Antibody Fv variants against a Telluribacter UvrB/UvrC motif-containing protein

Target sequence: MYEYPFEVYTCIVDGTPDNYLCYQLAVALEKEQFELAAYIRDTISQRQQSFEKRVGSCEEEGELIK

Starting heavy (HC) and light (LC) chains, each numbered sequentially: VH: QVKLQQSGAEFVKAGASVKLSCKTSGYSFTILYIHWVKQSPGQGLEWIGEIDPYNGKTNYNQKFKGKATLTVDKSSSTAYMHLNSLTSEDSAVYYCTSFIPTSASWGQGTTVTVSS VL: DIELTQSPLSLPVSLGDQASISCTSSQSLVFNPLITLLHWYLQKPGQSPKLLIYTASNRASGVPDRFSGSGSGTDFTLKISRVEAADLGIYFCSQNLDDTSTFGGGTKLEIK

Computed backbone of the complex, before any changes:
Amino acid sequence: MYEYPFEVYTCIVDGTPDNYLCYQLAVALEKEQFELAAYIRDTISQRQQSFEKRVGSCEEEGELIK
Amino acid sequence: QVKLQQSGAEFVKAGASVKLSCKTSGYSFTILYIHWVKQSPGQGLEWIGEIDPYNGKTNYNQKFKGKATLTVDKSSSTAYMHLNSLTSEDSAVYYCTSFIPTSASWGQGTTVTVSS
Amino acid sequence: DIELTQSPLSLPVSLGDQASISCTSSQSLVFNPLITLLHWYLQKPGQSPKLLIYTASNRASGVPDRFSGSGSGTDFTLKISRVEAADLGIYFCSQNLDDTSTFGGGTKLEIK
């Protein structure tokens, strides 16, 4: 399932600039890493709220993530 | 689905300017960065620059600074590229696109033909 | 600037053959351990470019599994396991690592 401890992945996500989080989400979903995908999705949502800002475009099941 | 509809072909004289448009639909206009790409006849693709429609912030390929100016109009969900001081080397197809990972949308392209 | 060099420039094949296209970057395209920012596009005659592969090895929506991407760091390969007539066109690699984008020079896939 995960090659490294989960905290390694969340640390990487936390340090990822907004415009690249969508790539990480797409890869996590492709690998069926749903806990990580949920963490990334929450991170995107949190950053959008905090800065009145858009994370780059993301897609899940053919729909853009708001 | 994200859709990008570009303005029609331009036939202009050297030294003139043109303003190309890229109207977006199928999402909130301010979510996606809009990128512009040049394709010369028989040539590869050159990235011109990008604009964040939320705040108008731009980032340009150094090669196109001074040549291209990117703007947006939020009220019409339209991005624009202004090309100045046209020469025959500016004759190309110009695309707008959103570089999203799973289903990037590209406009249909606008052909610019510059005559002497 | 990050340069992308593609080879070959032209690749003639017979229908049903395997095809292999190379893209070499002047710098590593590993952004972090989770993603590598190398992408592949196909531009069919008369059409806009269309995304095939994102992040080195992930197929875009609707892309058949006969297309596969591989590679690490600076050297990347796109493979087509059974070329069909619909695969004709120019293949481009691209990168967006440093807040700019560049494209490879393209590889024209030709069917005899």
């Amino acid at each position: 399932m995960y090659e490294y401890p989960f905290e390694v992945y969340t640390c990487i996500v936390d340090g990822t600039p907004d415009n690249y989080l969508c790539y990480q989400l797409a890869v996590a979903l492709e690998k069926e890493q749903f806990e990580l995908a949920a963490y990334i999705r929450d991170t995107i949502s949190q950053r959008q709220q905090s800065f009145e800002k858009r994370v780059g475009s993301c897609e899940e099941e053919g729909e853009l993530i708001k | 689905q994200v859709k990008l509809q570009q303005s029609g072909a331009e036939f202009v004289k050297a030294g003139a300017s043109v303003k190309l448009s890229c109207k977006t639909s199928g999402y909130s206009f301010t979510i996606l960065y809009i990128h512009w790409v040049k394709q010369s006849p028989g040539q590869g693709l050159e990235w011109i620059g990008e604009i964040d429609p939320y705040n108008g912030k731009t980032n340009y390929n150094q090669k196109f600074k001074g040549k291209a100016t990117l703007t947006v109009d939020k009220s019409s969900s339209t991005a624009y590229m202004h090309l100045n001081s046209l020469t025959s080397e500016d004759s190309a197809v110009y695309y707008c696109t959103s570089f999203i990972p799973t289903s990037a949308s590209w406009g249909q392209g606008t052909t610019v033909t510059v005559s002497s | 600037d990050i340069e992308l060099t593609q080879s070959p420039l032209s690749l003639p094949v017979s229908l049903g053959d395997q095809a292999s296209i190379s893209c070499t970057s002047s710098q590593s395209l590993v952004f972090n351990p989770l993603i590598t920012l190398l992408h592949w596009y196909l531009q069919k005659p008369g059409q806009s470019p269309k995304l095939l592969i994102y992040t080195a090895s992930n197929r875009a929506s609707g892309v058949p599994d006969r297309f596969s991407g591989s590679g690490s760091g600076t050297d990347f390969t796109l493979k087509i396991s059974r070329v069909e007539a619909a695969d004709l066109g120019i293949y481009f690699c691209s990168q967006n690592l440093d807040d700019t984008s560049t494209f490879g020079g393209g590889t024209k896939l030709e069917i005899k």

All structures and outcomes here are computed predictions, untested by experiment.

1. Against the target, the variant combining HC I31W with LC P33G, L34Q and D99A is predicted to perform far worse than its parent, the starting design. In the parent, HC Ile31 meets target Arg54, LC Pro33 and Leu34 cover target Ile12, and LC Asp99 hydrogen-bonds to target Tyr20. The variant has no reliable placement, and no single replacement can be blamed.

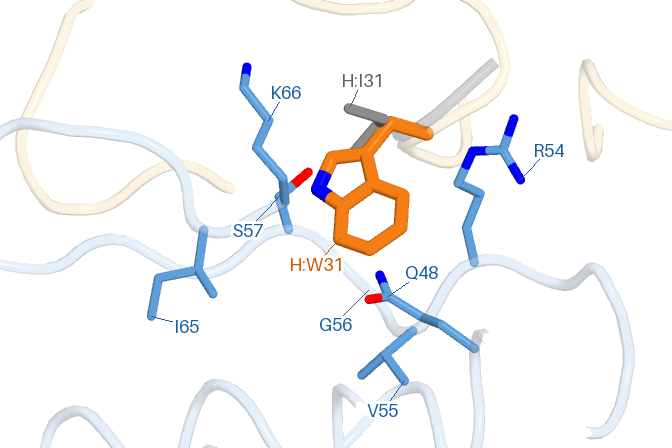
HC I31W overlaid on the parent pose near target Arg54 and Ser57, with the old side chain gray, the new one orange and target residues blue. In every panel, a dashed line is a polar contact in that particular model; only those that persist from model to model count as bonds in the text.

2. LC L37F probably leaves the Fv binding much less tightly. Leu37, in CDR-L1, rests against target Tyr20 and Tyr23, while with phenylalanine no dependable complex emerges. The rigid ring may be too bulky for the space beside these tyrosines.

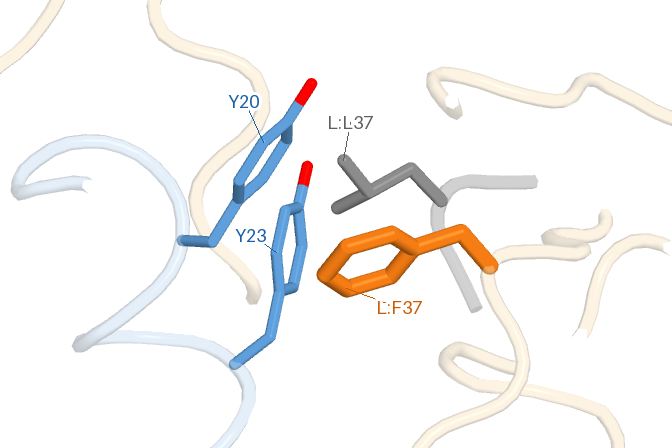
LC L37F with target Tyr20 and Tyr23.

3. Under HC P101W with LC N32Y, H39F and Y54W, predicted affinity falls steeply. The parent's HC Pro101 and LC His39 adjoin target Tyr23, LC Asn32 meets target Ile12, and LC Tyr54 meets target Ala26. Every replacement adds bulk, so crowding could explain why the variant's position is uncertain.

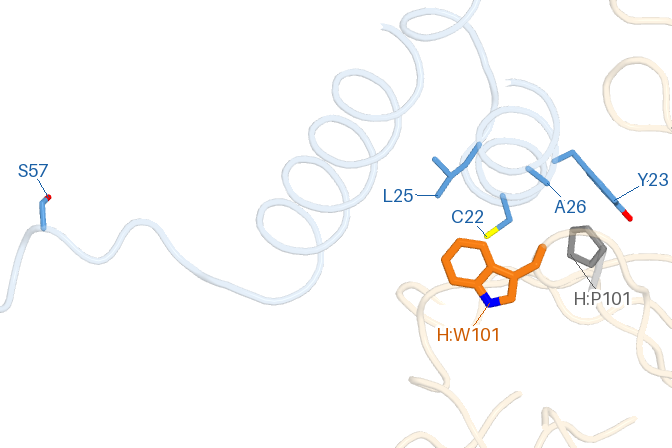
HC P101W with target Cys22, Tyr23 and Ala26.

4. The LC L34S variant is predicted to perform far worse than the parent. Leu34 lies against target Tyr9 and Ile12, and the serine variant finds no trustworthy pose. A small polar side chain presumably cannot cover this hydrophobic patch.

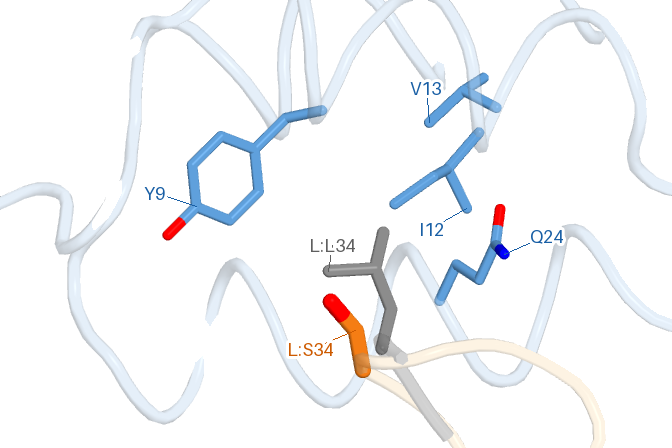
LC L34S overlaid on the parent pose beside target Tyr9 and Ile12.

5. HC Y27G with LC L34P, Y54R and N58D is expected to leave binding much weaker. The replacements remove the HC ring touching target Leu64, the LC leucine over target Tyr9 and Ile12, and the LC ring beside target Ala26. They also put an acid near target Glu30. Any of these could account for the unresolved binding mode.

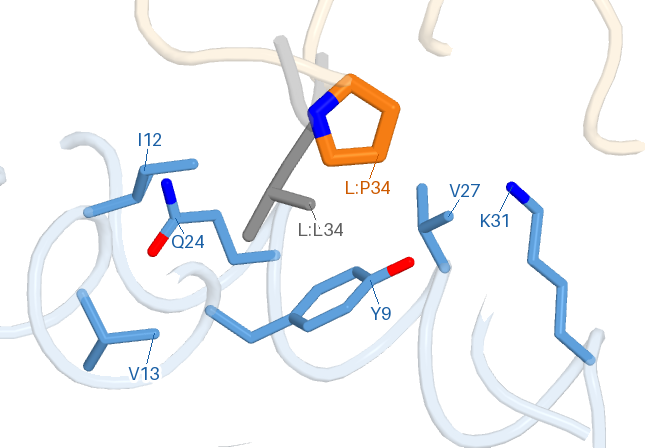
LC L34P overlaid on the parent pose near target Tyr9, Ile12 and Gln24.

6. With HC I100L and P101F plus LC I35T and N96I, computed affinity drops sharply. In the parent, LC Ile35 contacts target Tyr23 and Gln24, and LC Asn96 hydrogen-bonds to target Tyr20 and Tyr23. HC Pro101 meets target Cys22 and Tyr23, while HC Ile100 is peripheral. The variant cannot be placed reliably, perhaps because so much changes around target Tyr23.

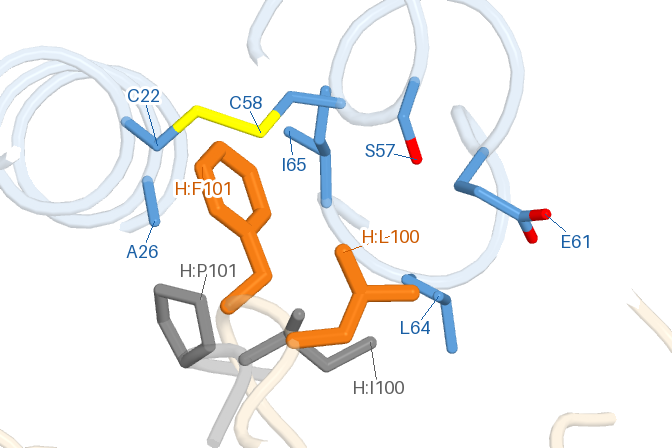
HC P101F and I100L with target Cys22, Ala26, Ser57 and Leu64.

7. The LC D99M variant is predicted to perform on par with the parent, which is retained. Asp99, in CDR-L3, hydrogen-bonds to target Tyr20. Methionine instead leans on target Asn19 and Tyr20, with a backbone hydrogen bond to the latter. Elsewhere, HC Tyr54 loses its bond to the target Glu52 backbone. The acid appears dispensable here.

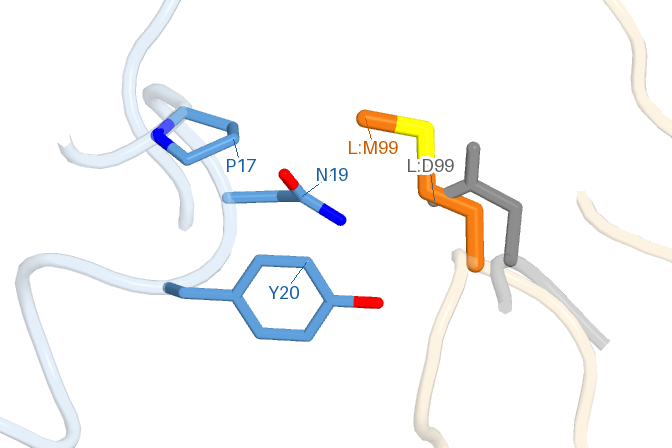
LC D99M with target Pro17, Asn19 and Tyr20.

8. LC P33I is expected to leave the Fv binding more tightly, and this variant becomes the parent. Proline, in CDR-L1, contacts only target Ile12, whereas isoleucine also reaches target Tyr4 and Tyr9, plausibly covering the hydrophobic patch more fully. The pose shifts, bringing HC Ile31 against target Gln48 and HC Tyr54 against target Phe51 and Val55.

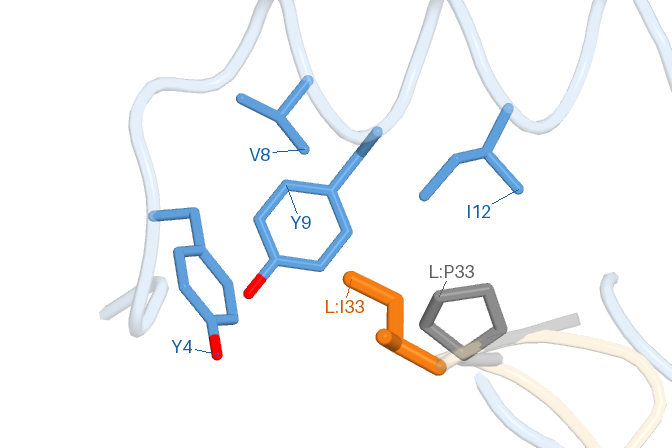
LC P33I with target Tyr4, Val8, Tyr9 and Ile12.

9. Under HC Y54L and F99L with LC N58F and N96D, predicted affinity hardly moves, and the parent stays. In a shifted pose, the HC leucines at 54 and 99 only graze target Phe51 and Tyr23, respectively. LC Phe58 lies against target Val27 and Glu30, which asparagine only brushed. LC Asp96 keeps the hydrogen bonds to target Tyr20 and Tyr23, and LC His39 gains one to the latter. Gains and losses may cancel.

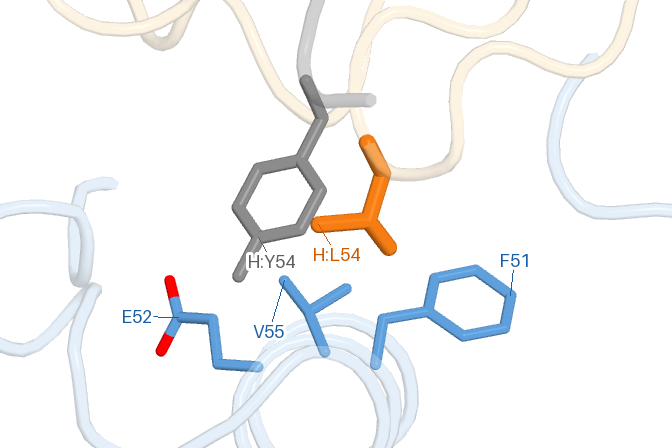
HC Y54L with target Phe51, Glu52 and Val55.

10. The LC I33F variant is predicted to perform far worse than the parent. Isoleucine fits against target Tyr4, Tyr9 and Ile12, but phenylalanine yields no credible docking. Since proline is accommodated and isoleucine favored, the site seems to suit a compact aliphatic group better than a broad aromatic ring.

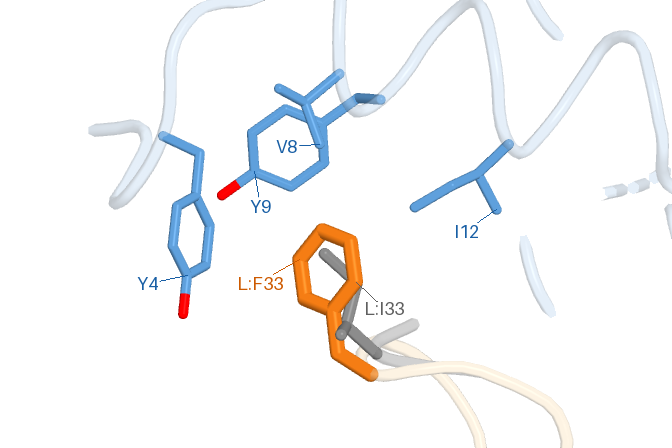
LC I33F with target Tyr4, Val8, Tyr9 and Ile12.

11. HC Y33F probably leaves the Fv binding about as tightly, and it is not carried forward. Neither ring at this CDR-H1 position makes a consistent target contact, which may be why the hydroxyl matters little.

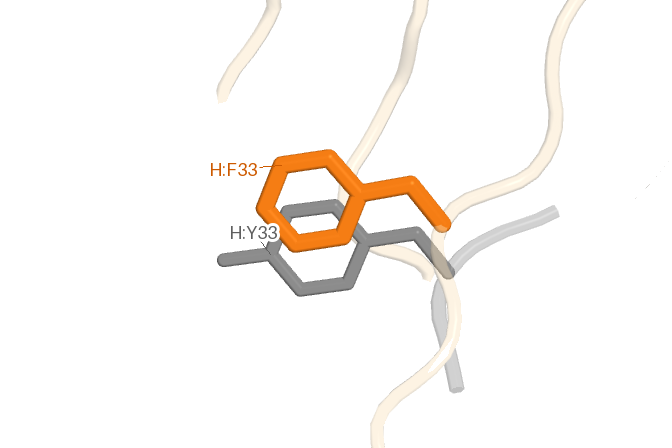
HC Y33F, with no target residue close enough to draw.

12. With HC I31A and LC N32W, L34V and I35S, modelled affinity moves far downward. In the parent, HC Ile31 meets target Gln48, while the three LC residues together cover target Tyr9, Ile12, Tyr23 and Gln24. No convincing complex forms. Trimming hydrophobic side chains while inserting tryptophan may spoil the fit of CDR-L1, though the effects cannot be separated.

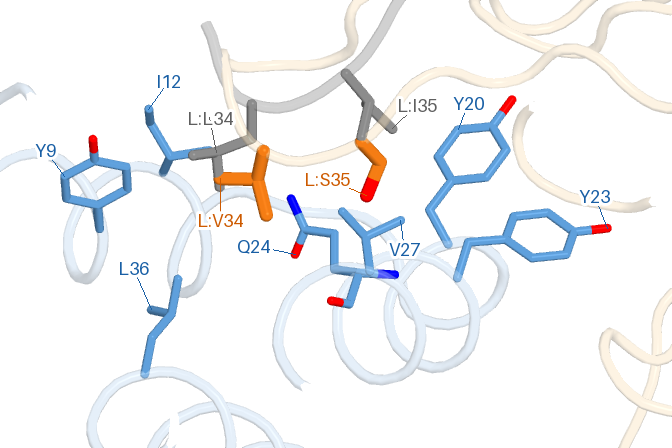
LC L34V and I35S with target Tyr9, Ile12, Tyr23 and Gln24.

13. The HC L32Q variant is predicted to outperform the parent and takes its place. Leu32, in CDR-H1, has no lasting target contact in the parent, whereas glutamine reaches target Cys22. HC Tyr33 now meets target Asn19, and HC Phe99 settles against target Cys22 and Tyr23. HC Tyr54 and Pro101 lose target Val55 and Tyr23, respectively. Glutamine's length and polar tip may suit this partly polar surface.

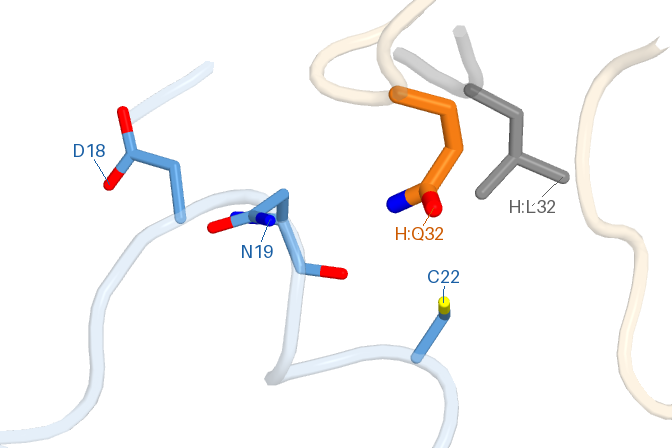
HC L32Q with target Asp18, Asn19 and Cys22.

14. HC F29L, I31P and P53I with LC N58G are expected to weaken binding, so the parent stands. HC Ile31 touches target Asp18, Ile44 and Gln48, contacts that proline does not keep. HC positions 29 and 53 remain off the interface, and LC position 58 remains marginal. The pose shifts and HC Phe99 loses its hold on target Cys22 and Tyr23, possibly because the HC loops are reshaped.

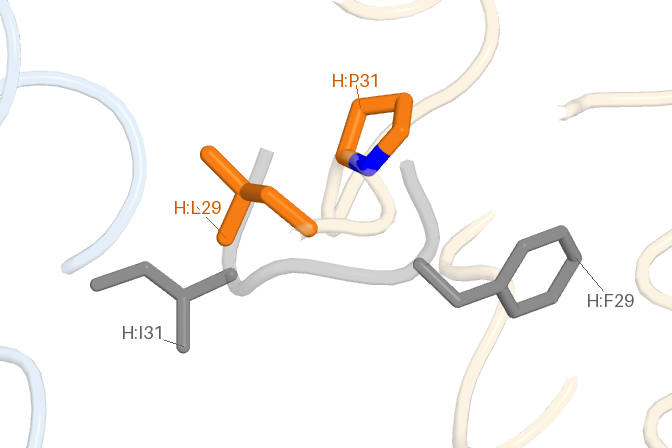
HC I31P and F29L, with the parent overlaid on the new pose and no target residue close enough to draw.

15. Under HC F99Y, predicted affinity moves downward, and the replacement is dropped. Phe99, in CDR-H3, sits against target Cys22 and Tyr23, while tyrosine only skims Tyr23. The added hydroxyl may fit poorly there. The shifted pose gains a salt bridge from HC Asp52 to target Arg54, but HC Tyr33 and Pro101 lose target Asn19 and Ala26, respectively.

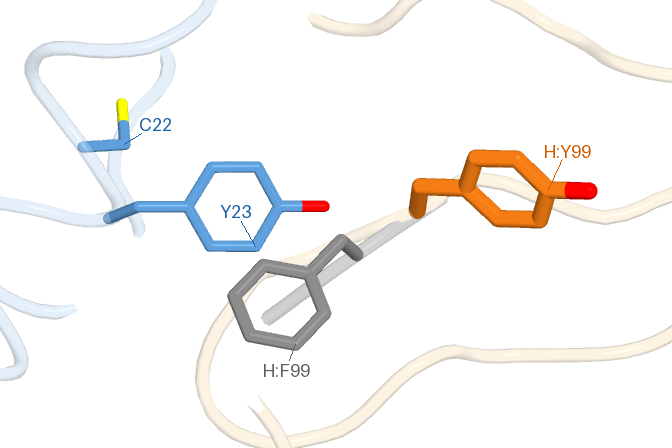
HC F99Y with target Cys22 and Tyr23.

16. The variant combining HC Y54F and T102S with LC N58W and L97I is predicted to perform better than the parent, and all four are kept. HC Phe54 adds target Gln48 and Glu52 to tyrosine's contact with Phe51. LC Trp58 lies along target Glu30 and Lys31, where asparagine made only glancing contact. LC Ile97 forms a backbone hydrogen bond to target Tyr20, which leucine only brushed, and HC position 102 stays off the interface. Broader ring contacts may help, but no replacement is isolated.

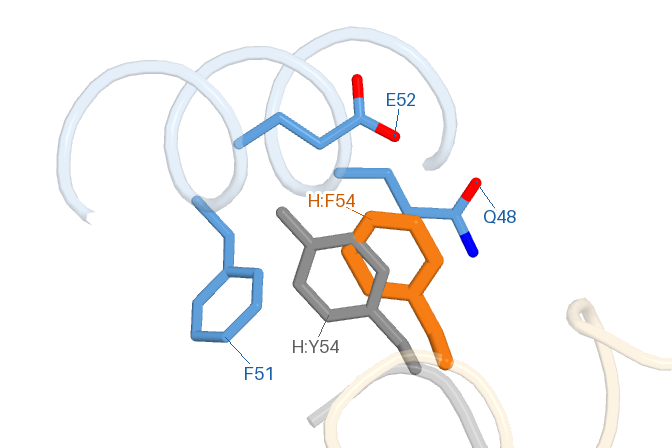
HC Y54F, with the parent overlaid on the new pose, beside target Gln48, Phe51 and Glu52.

This last variant is the best overall and is predicted to bind far better than the start. It carries HC L32Q, Y54F and T102S and LC P33I, N58W and L97I.

Final sequences: VH: QVKLQQSGAEFVKAGASVKLSCKTSGYSFTIQYIHWVKQSPGQGLEWIGEIDPFNGKTNYNQKFKGKATLTVDKSSSTAYMHLNSLTSEDSAVYYCTSFIPSSASWGQGTTVTVSS VL: DIELTQSPLSLPVSLGDQASISCTSSQSLVFNILITLLHWYLQKPGQSPKLLIYTASWRASGVPDRFSGSGSGTDFTLKISRVEAADLGIYFCSQNIDDTSTFGGGTKLEIK

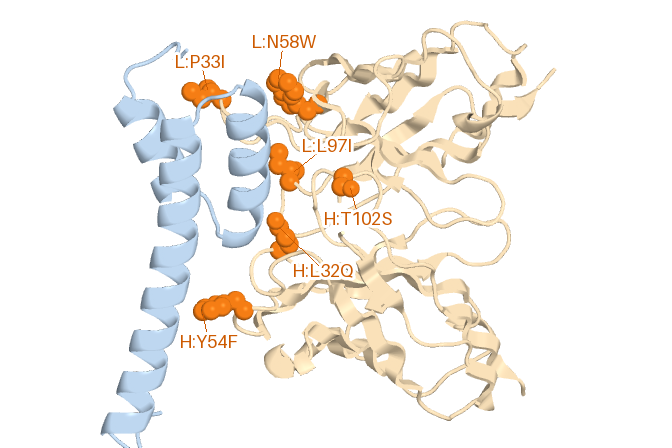
The final complex, with the target pale blue, the Fv pale orange and side chains that differ from the start as orange spheres.

The predictions favor aliphatic side chains along CDR-L1: LC Ile33 and Leu34 over the target patch of Tyr4, Tyr9 and Ile12, and LC Ile35 and Leu37 around target Tyr23. CDR-L3 supplies hydrogen bonds to target Tyr20 and Tyr23, many through its backbone, and tolerates methionine at LC 99. Around target Cys22, the favored residues are glutamine at HC 32 and phenylalanine at HC 99. Rings at HC 54, facing target Phe51, and LC 58, facing target Glu30 and Lys31, extend the interface, though their support comes only from combined replacements.

The predictions most clearly disfavor phenylalanine at LC 33 or 37 and serine at LC 34, and to a lesser degree tyrosine at HC 99. They also argue for caution with simultaneous replacements in CDR-L1, since every combination involving that loop fares far worse than its parent.